The starting design is an antibody Fv modelled against a DUF4258 domain-containing protein from Methanomicrobiales.

Target sequence: MRNISTDDLLSAIRVGEIIESYPDDEPCPSLLMLGFICDHAYHVVLGICDDHLRVITAYVPDDEHWIDTRTRRKKE

Starting design: VH: QVQLVQSGAEVKKPGSSVKVSCKASGGIFLIYTYHWVRQAPGQGLEWIGRIIPGLDITNYNQKFKGRATITADKSTSTAYMELSSLRSEDTAVYYCARFNYDVGSGFGYWGQGTLVTVSS VL: QIQLTQSPSSLSASVGDRVTITCSASSSVSNIYWYQQKPGKAPKAWIYYTSNLQSGVPSRFSGSGSGTDYTLTISSLQPEDFATYYCQQLSDGRATFGGGTKVEIK

Here is the predicted structure of the unmutated complex.
Amino acid sequence: MRNISTDDLLSAIRVGEIIESYPDDEPCPSLLMLGFICDHAYHVVLGICDDHLRVITAYVPDDEHWIDTRTRRKKE
Amino acid sequence: QVQLVQSGAEVKKPGSSVKVSCKASGGIFLIYTYHWVRQAPGQGLEWIGRIIPGLDITNYNQKFKGRATITADKSTSTAYMELSSLRSEDTAVYYCARFNYDVGSGFGYWGQGTLVTVSS
Amino acid sequence: QIQLTQSPSSLSASVGDRVTITCSASSSVSNIYWYQQKPGKAPKAWIYYTSNLQSGVPSRFSGSGSGTDYTLTISSLQPEDFATYYCQQLSDGRATFGGGTKVEIK
Repeated sequence: MRNISTDDLLSAIRVGEIIESYPDDEPCPSLLMLGFICDHAYHVVLGICDDHLRVITAYVPDDEHWIDTRTRRKKE
Repeated sequence: QVQLVQSGAEVKKPGSSVKVSCKASGGIFLIYTYHWVRQAPGQGLEWIGRIIPGLDITNYNQKFKGRATITADKSTSTAYMELSSLRSEDTAVYYCARFNYDVGSGFGYWGQGTLVTVSS
Repeated sequence: QIQLTQSPSSLSASVGDRVTITCSASSSVSNIYWYQQKPGKAPKAWIYYTSNLQSGVPSRFSGSGSGTDYTLTISSLQPEDFATYYCQQLSDGRATFGGGTKVEIK
């Protein structure tokens, strides 16, 4: 993930949805959000801290780990 | 243009409960934190609690723990604060406020306030 | 739970005066927020992270401090600055407000 600004990622998830929640994450609880930039799906892990938002990681969901843009494959 | 629109004024008897709503628009409801603050007539601001709707995480002022319940409805982008066992000293304007992360910081967006009057 | 003590609780000053409001925390905090409130209205965010002015706040306002001791200063008081000012801290998901300082114009 290169050269995508934090503002662009936040704009993408403004109309996105929550895929997973990680309430016990440190230093602050976090969400896995689905968003789109120019029709390309991105996953954004977003920390919800007391006084700021934290973009932890962002990536394109791959078909090794995901069935579609929002459904995690179960490992066997 | 973020807006927080609260439910209307209420008159309550002692011992009853009140539930105030706060509908958020103009932003993503799930990623922000929503706080409840009250102000009794002629007095200062008093924090009640907050919720992170996307995580359903709540924190309360210890003074109100056991009486205050803060919830959110993700489908309507609405936060709620319910206060039980009302007393006359609970008469106040109740505000919802969103903590701002993107332009400045702090409680940048406030609802219009909901007057709750507790009288016999 | 952190307590914030504001001083003074009220003051009267003339237009052009320098006004200083203090906010003392019961234990060390990282930052203080300030709010301006006029009668009948919701508070407005005024100063964030101790010293940063919100958009539209006049430059005659400033904030400073660290640890437990913080101040809001108005370098030359104007008639529109007549209001109540609150300090606020946020830690571990919990906010606390100071008791407020009412600024009146003589």

All structures, and every verdict on whether a change strengthens, weakens or preserves binding, are computed rather than measured. Numbering runs sequentially along each chain, and binder residues are marked VH or VL.

VH covers a largely hydrophobic surface. VH Ile28, Leu30 and Ile31 lie against target Ile13, Arg14, Ile18, Met33 and Leu46, while VH Ile52, Leu55 and Ile57 meet target Pro23, Pro29, Leu31 and Ile48. Both chains gather around the target's Cys49–His52 loop, through VH Phe99 and Tyr101, VL Tyr49 and CDR-L3. This design is the current lead at the outset.

## Mutant 1: VH 31, VL 91

VH I31L with VL S91G is predicted to be deleterious. The leucine in CDR-H1 keeps target Leu46 but trades Met33 for Ile13, and VH Ile57 loses target Pro23, although VL Leu90 gains target Asp51. VL position 91 only grazes target Asp50 either way. Leucine's different branching may fit less well, but glycine could also loosen CDR-L3.

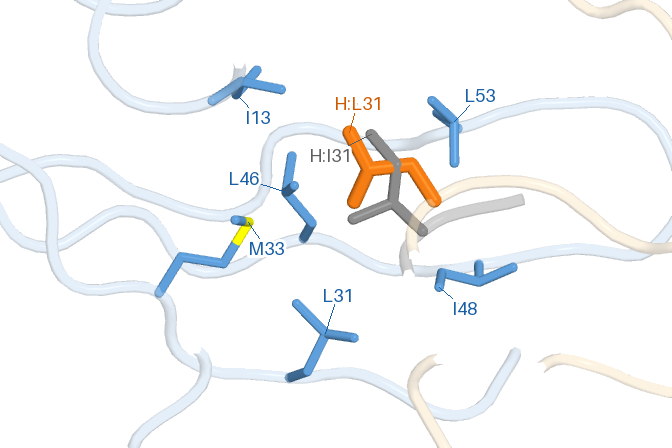
VH I31L, with the old side chain gray, the new one orange, and target residues including Ile13, Met33 and Leu46 blue. Each close-up shows one of several predicted models, with close polar atoms joined by dashes; the discussion ignores those that don't recur across predictions.

## Mutant 2: VH 31, VL 90

Predicted binding is about unchanged with VH I31V and VL L90R. The pose shifts, however: the valine meets target Ser21 and Leu31 instead of Met33 and Leu46. VL position 90 leaves target Asp50, its arginine pairing with target Glu17 near the like charge of target Arg70. Neither change is kept.

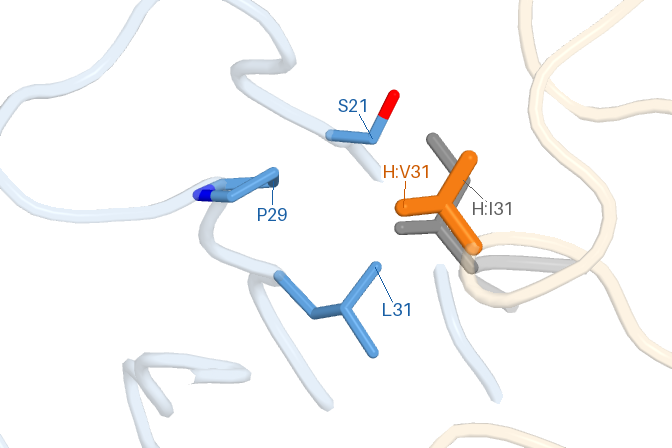
VH I31V near target Ser21, Pro29 and Leu31, with the old binder laid onto the new pose.

## Mutant 3: VH 54, VL 49 and 93

Combining VH G54Y with VL Y49N/G93N makes predicted binding far weaker. No reliable pose emerges, so any explanation is tentative. VH Gly54 sits close to target Ile18, Ser21 and Leu31, where a ring may not fit, and the shorter VL Asn49 may fail to reproduce tyrosine's hydrogen bond and packing with target Asp51.

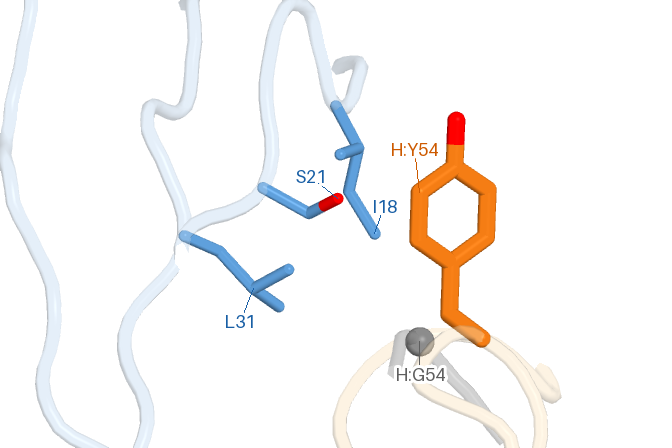
VH G54Y with target Ile18, Ser21 and Leu31.

## Mutant 4: VH 54 and 101

VH G54S/Y101F is predicted to be neutral. The serine settles against target Leu31. Phenylalanine gives up tyrosine's hydrogen bond to the target Cys49 backbone but still rests on Asp51, His52 and Leu53, suggesting that the hydroxyl is dispensable. Elsewhere, VH Ile28 loses target Ile13 and VH Leu55 loses target Ile48. The current lead stays.

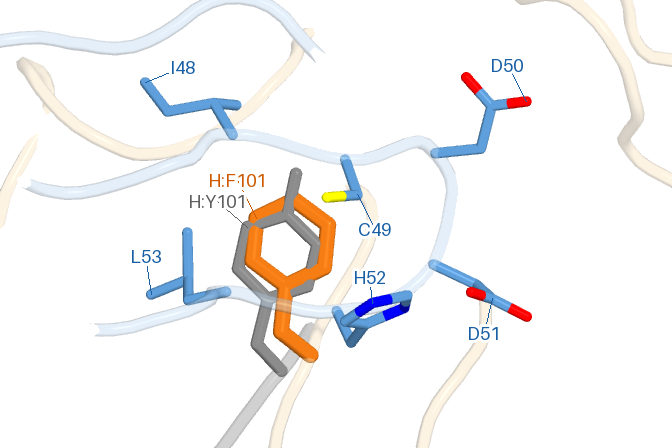
VH Y101F beside target Ile48 through Leu53.

## Mutant 5: VL 92

VL D92S leaves predicted binding much the same. This position hydrogen-bonds to target Asp50 through its own backbone, which serine also supplies, so the side chain probably matters little. The change is not carried forward.

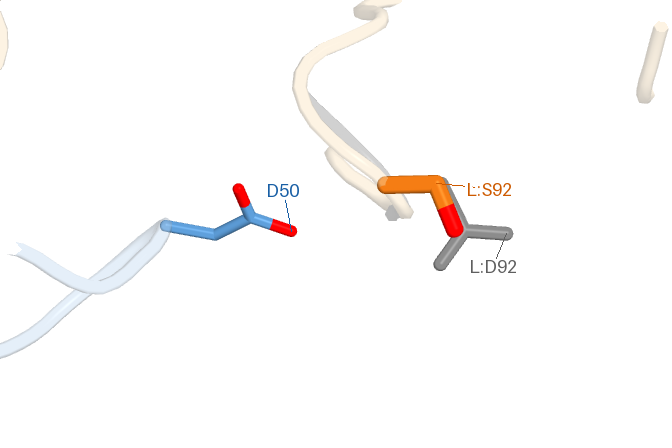
VL D92S next to target Asp50.

## Mutant 6: VH 28 and 99, VL 93

With VH I28G/F99Y and VL G93K, predicted binding is stronger. VH Gly28 replaces packing against target Ile13 and Arg14 with a backbone-to-backbone hydrogen bond to Arg14, perhaps because glycine lets CDR-H1 approach more closely. VH Tyr99 still leans on target Asp51, and VL Lys93 retains the backbone bond to target Asp50. The credit cannot be divided, and all three changes enter the current lead.

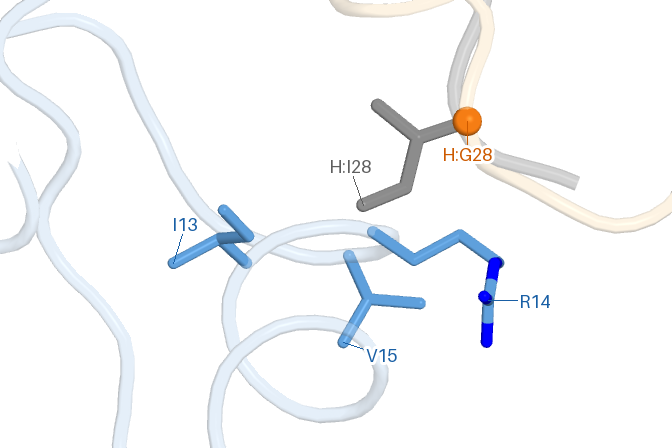
VH I28G with target Ile13, Arg14 and Val15.

## Mutant 7: VH 33 and 101

VH T33V/Y101F is predicted to be beneficial and becomes the current lead. Valine brushes target Cys49 as well as Ile48, which threonine already grazed. VH Phe101 again keeps the ring contacts without the bond to target Cys49. Removing two hydroxyls may suit these partly nonpolar surroundings, though neither change is tested alone.

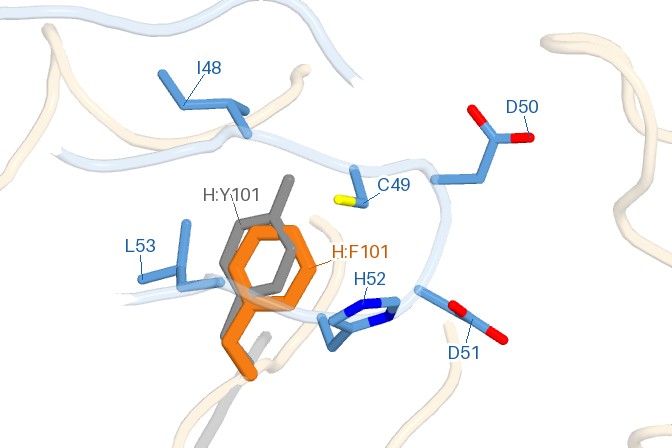
VH Y101F among target Cys49, Asp51, His52 and Leu53.

## Mutant 8: VH 99

Predicted binding is weaker with VH Y99R. Arginine keeps the contact with target Asp51 and adds hydrogen bonds to the backbone of Asp50 and Asp51, so the contacts do not explain the loss. Confining a flexible, charged side chain without a salt bridge may cost more than those bonds repay. VH Tyr99 stays.

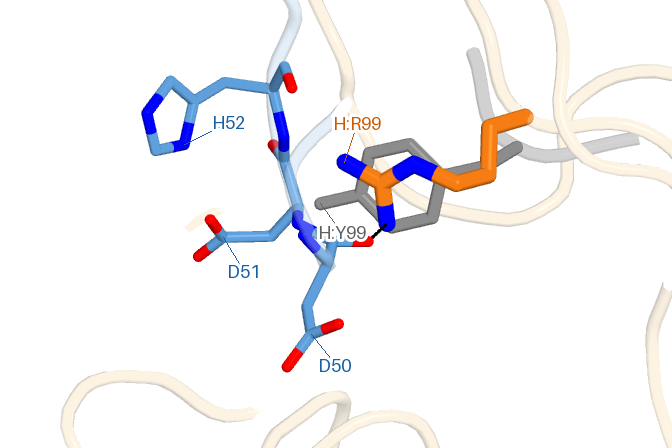
VH Y99R beside target Asp50, Asp51 and His52.

## Mutant 9: VH 31, VL 33

The pairing of VH I31L and VL Y33F is predicted to be strongly deleterious. Leucine retains target Arg14 and Met33 but loses Leu46, while VH Phe101 gains target Ile48. VL position 33 only skims target Asp51 with either ring. These shifts seem small for so large a drop. Both mutants carrying VH Leu31 fare poorly, which casts suspicion on it without isolating it.

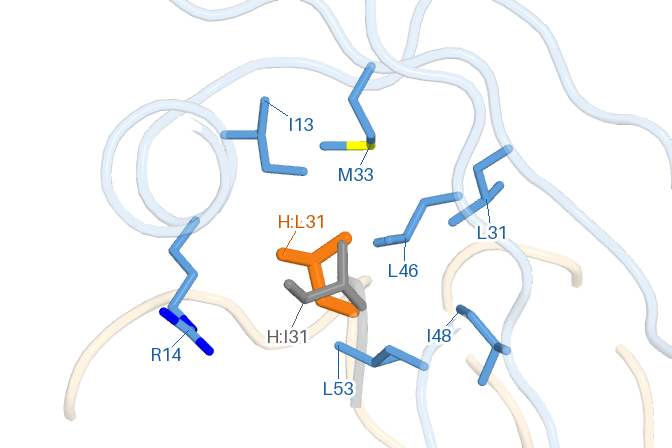
VH I31L amid target residues including Arg14, Met33 and Leu46.

## Mutant 10: VH 101

VH F101R alone gives far weaker predicted binding. The Fv can no longer be placed on the target with confidence. Phenylalanine offers a flat, nonpolar face to target Asp51, His52 and Leu53, which arginine presumably cannot replace, despite the acidic residues nearby.

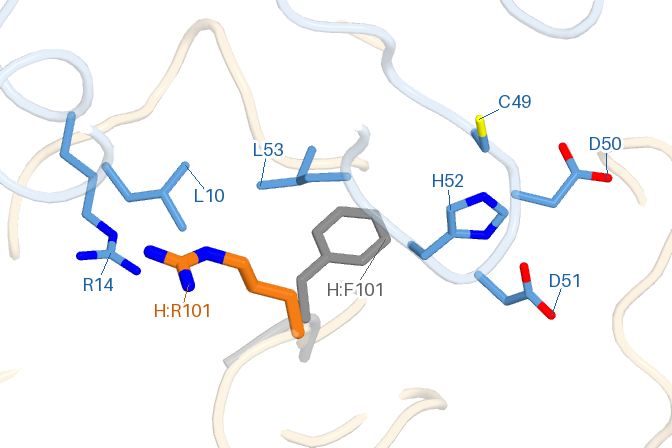
VH F101R laid onto the earlier pose, with target Leu10, Arg14 and Cys49 through Leu53.

## Mutant 11: VH 50 and 102

VH R50P/D102E is predicted to be deleterious. Proline removes the salt bridge from CDR-H2 to target Asp50, whereas glutamate preserves the one from CDR-H3 to target Arg14. VL Asp92 now lies near the like charge of target Asp50. The lost ion pair, or backbone strain from proline, may outweigh new hydrogen bonds from VL Lys93 to the target backbone at Ile48 and Cys49.

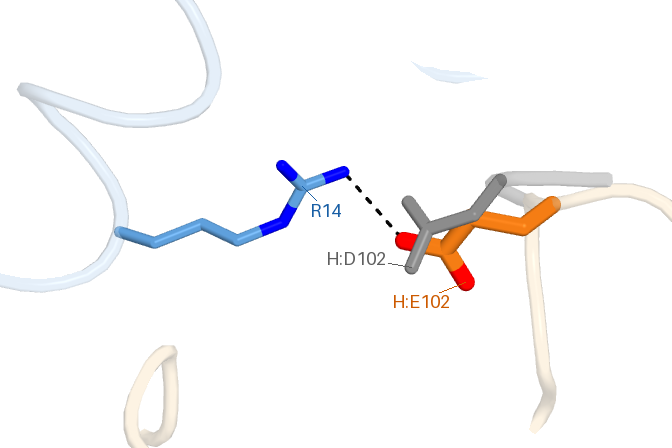
VH D102E with target Arg14.

## Mutant 12: VL 90

Predicted binding is stronger with VL L90Y, which joins the current lead. Where leucine only brushes target Asp50 and Asp51, tyrosine presses against Asp50 and hydrogen-bonds to its backbone. VL Tyr49 also gains a hydrogen bond to target Asp51. A longer side chain with a polar tip seems to complete the fit around this loop.

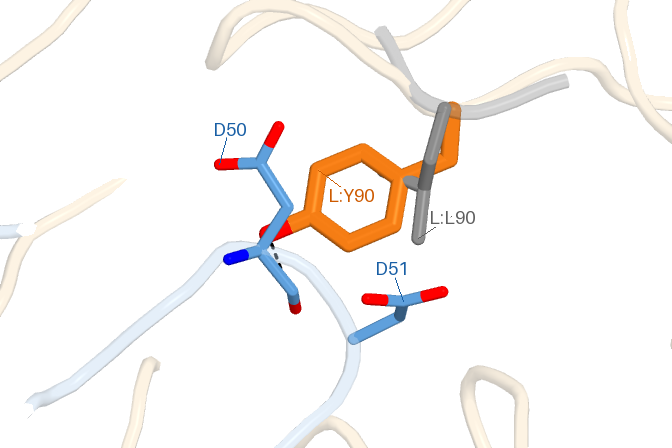
VL L90Y beside target Asp50 and Asp51.

## Mutant 13: VH 54 and 101

VH G54S/F101I weakens predicted binding. Isoleucine reaches target His52 and Leu53 but misses Asp51, and VH Tyr32 loses its packing with target Arg14. The serine again meets target Leu31, and VH Leu55 gains target Ser21. Since VH G54S is part of neutral mutant 4, the missing ring is the likelier cause.

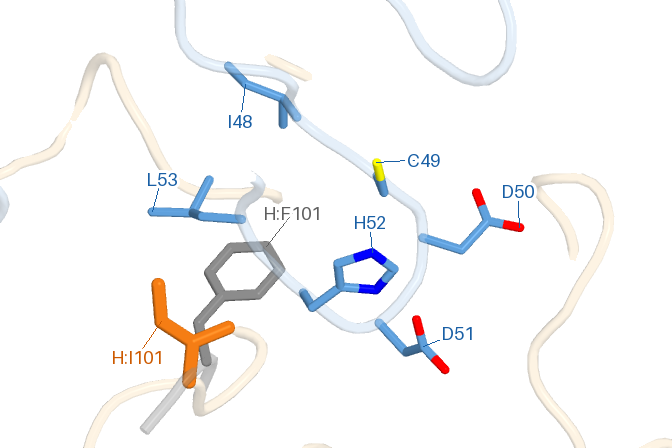
VH F101I with target Ile48 through Leu53.

## Mutant 14: VH 99 and 101, VL 93

Together, VH Y99A/F101Y and VL K93G are predicted to be highly deleterious. The pose changes: VH Ala99 has no lasting contact, VH Tyr101 moves to target Ile18 and Glu20, and VL Gly93 bonds to the backbone of target Val15. All three thus leave the Asp50–Asp51 region of the target. Two changes merely restore starting residues, so losing the ring at VH 99 is the main suspect.

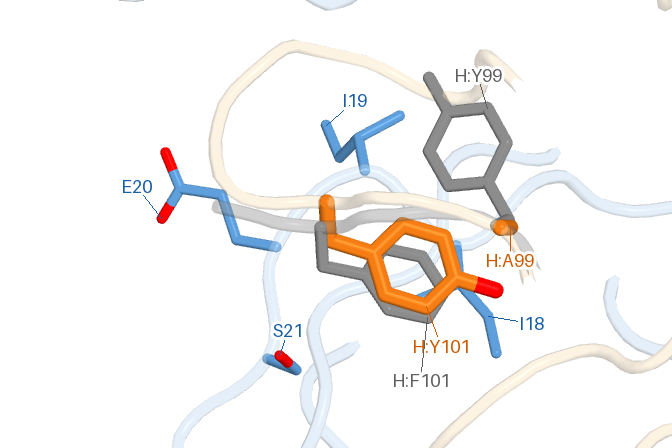
VH Y99A/F101Y near target Ile18 through Ser21, with the old binder laid onto the new pose.

## Mutant 15: VH 32 and 57, VL 93

Predicted binding is much weaker for VH Y32F/I57S with VL K93G. VH Phe32 cannot keep the hydrogen bond to target Arg14, the small, polar VH Ser57 leaves target Pro23 and Pro29, and VL Gly93 loses the backbone bond to target Asp50. VL Tyr49 also releases target Asp51. These losses probably add up, despite new VH packing against target Ile48 and Asp50.

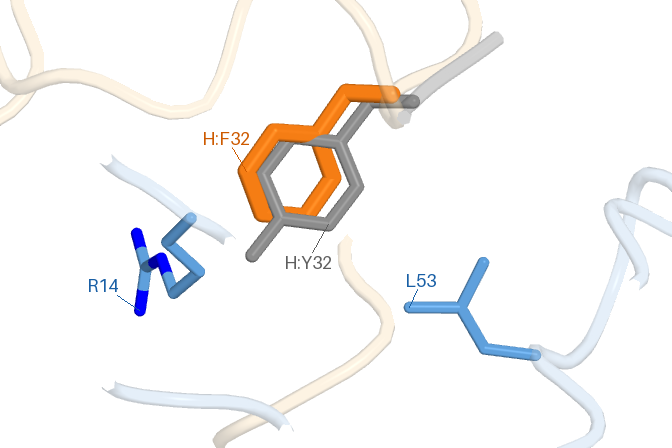
VH Y32F with target Arg14 and Leu53.

## The final design and what the target favors

Mutant 12 is the best overall, carrying VH I28G/T33V/F99Y/Y101F and VL L90Y/G93K. Its predicted binding is far stronger than the starting design's, and its interface is confidently modelled.

Final design: VH: QVQLVQSGAEVKKPGSSVKVSCKASGGGFLIYVYHWVRQAPGQGLEWIGRIIPGLDITNYNQKFKGRATITADKSTSTAYMELSSLRSEDTAVYYCARYNFDVGSGFGYWGQGTLVTVSS VL: QIQLTQSPSSLSASVGDRVTITCSASSSVSNIYWYQQKPGKAPKAWIYYTSNLQSGVPSRFSGSGSGTDYTLTISSLQPEDFATYYCQQYSDKRATFGGGTKVEIK

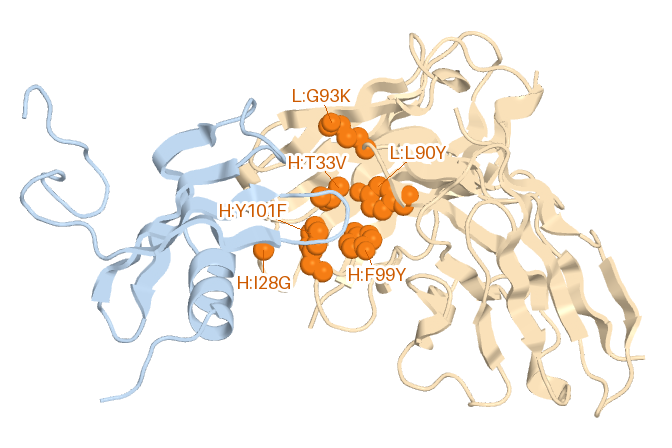
The final complex, with the target pale blue, the binder pale orange and side chains that differ from the start as orange spheres.

The predictions favor surrounding the target's Cys49–His52 loop with aromatic rings: VH Tyr99 and Phe101, and VL Tyr49 and Tyr90. Target Asp50 also takes a salt bridge from VH Arg50 and backbone hydrogen bonds from VL 92 and 93, with serine tolerated at VL 92. Target Arg14 forms another anchor, held by VH Tyr32, VH Asp102 and the VH Gly28 backbone. Aliphatic side chains at VH 30, 31, 52, 55 and 57 cover the hydrophobic surface.

The clearest change to avoid is arginine at VH 99 or 101, however inviting the acidic loop looks. Less directly, the combined mutants argue against other nonaromatic residues at those positions, leucine at VH 31, bulk at VH 54, and giving up VH Tyr32, Arg50 or Ile57, or VL Tyr33 or Tyr49.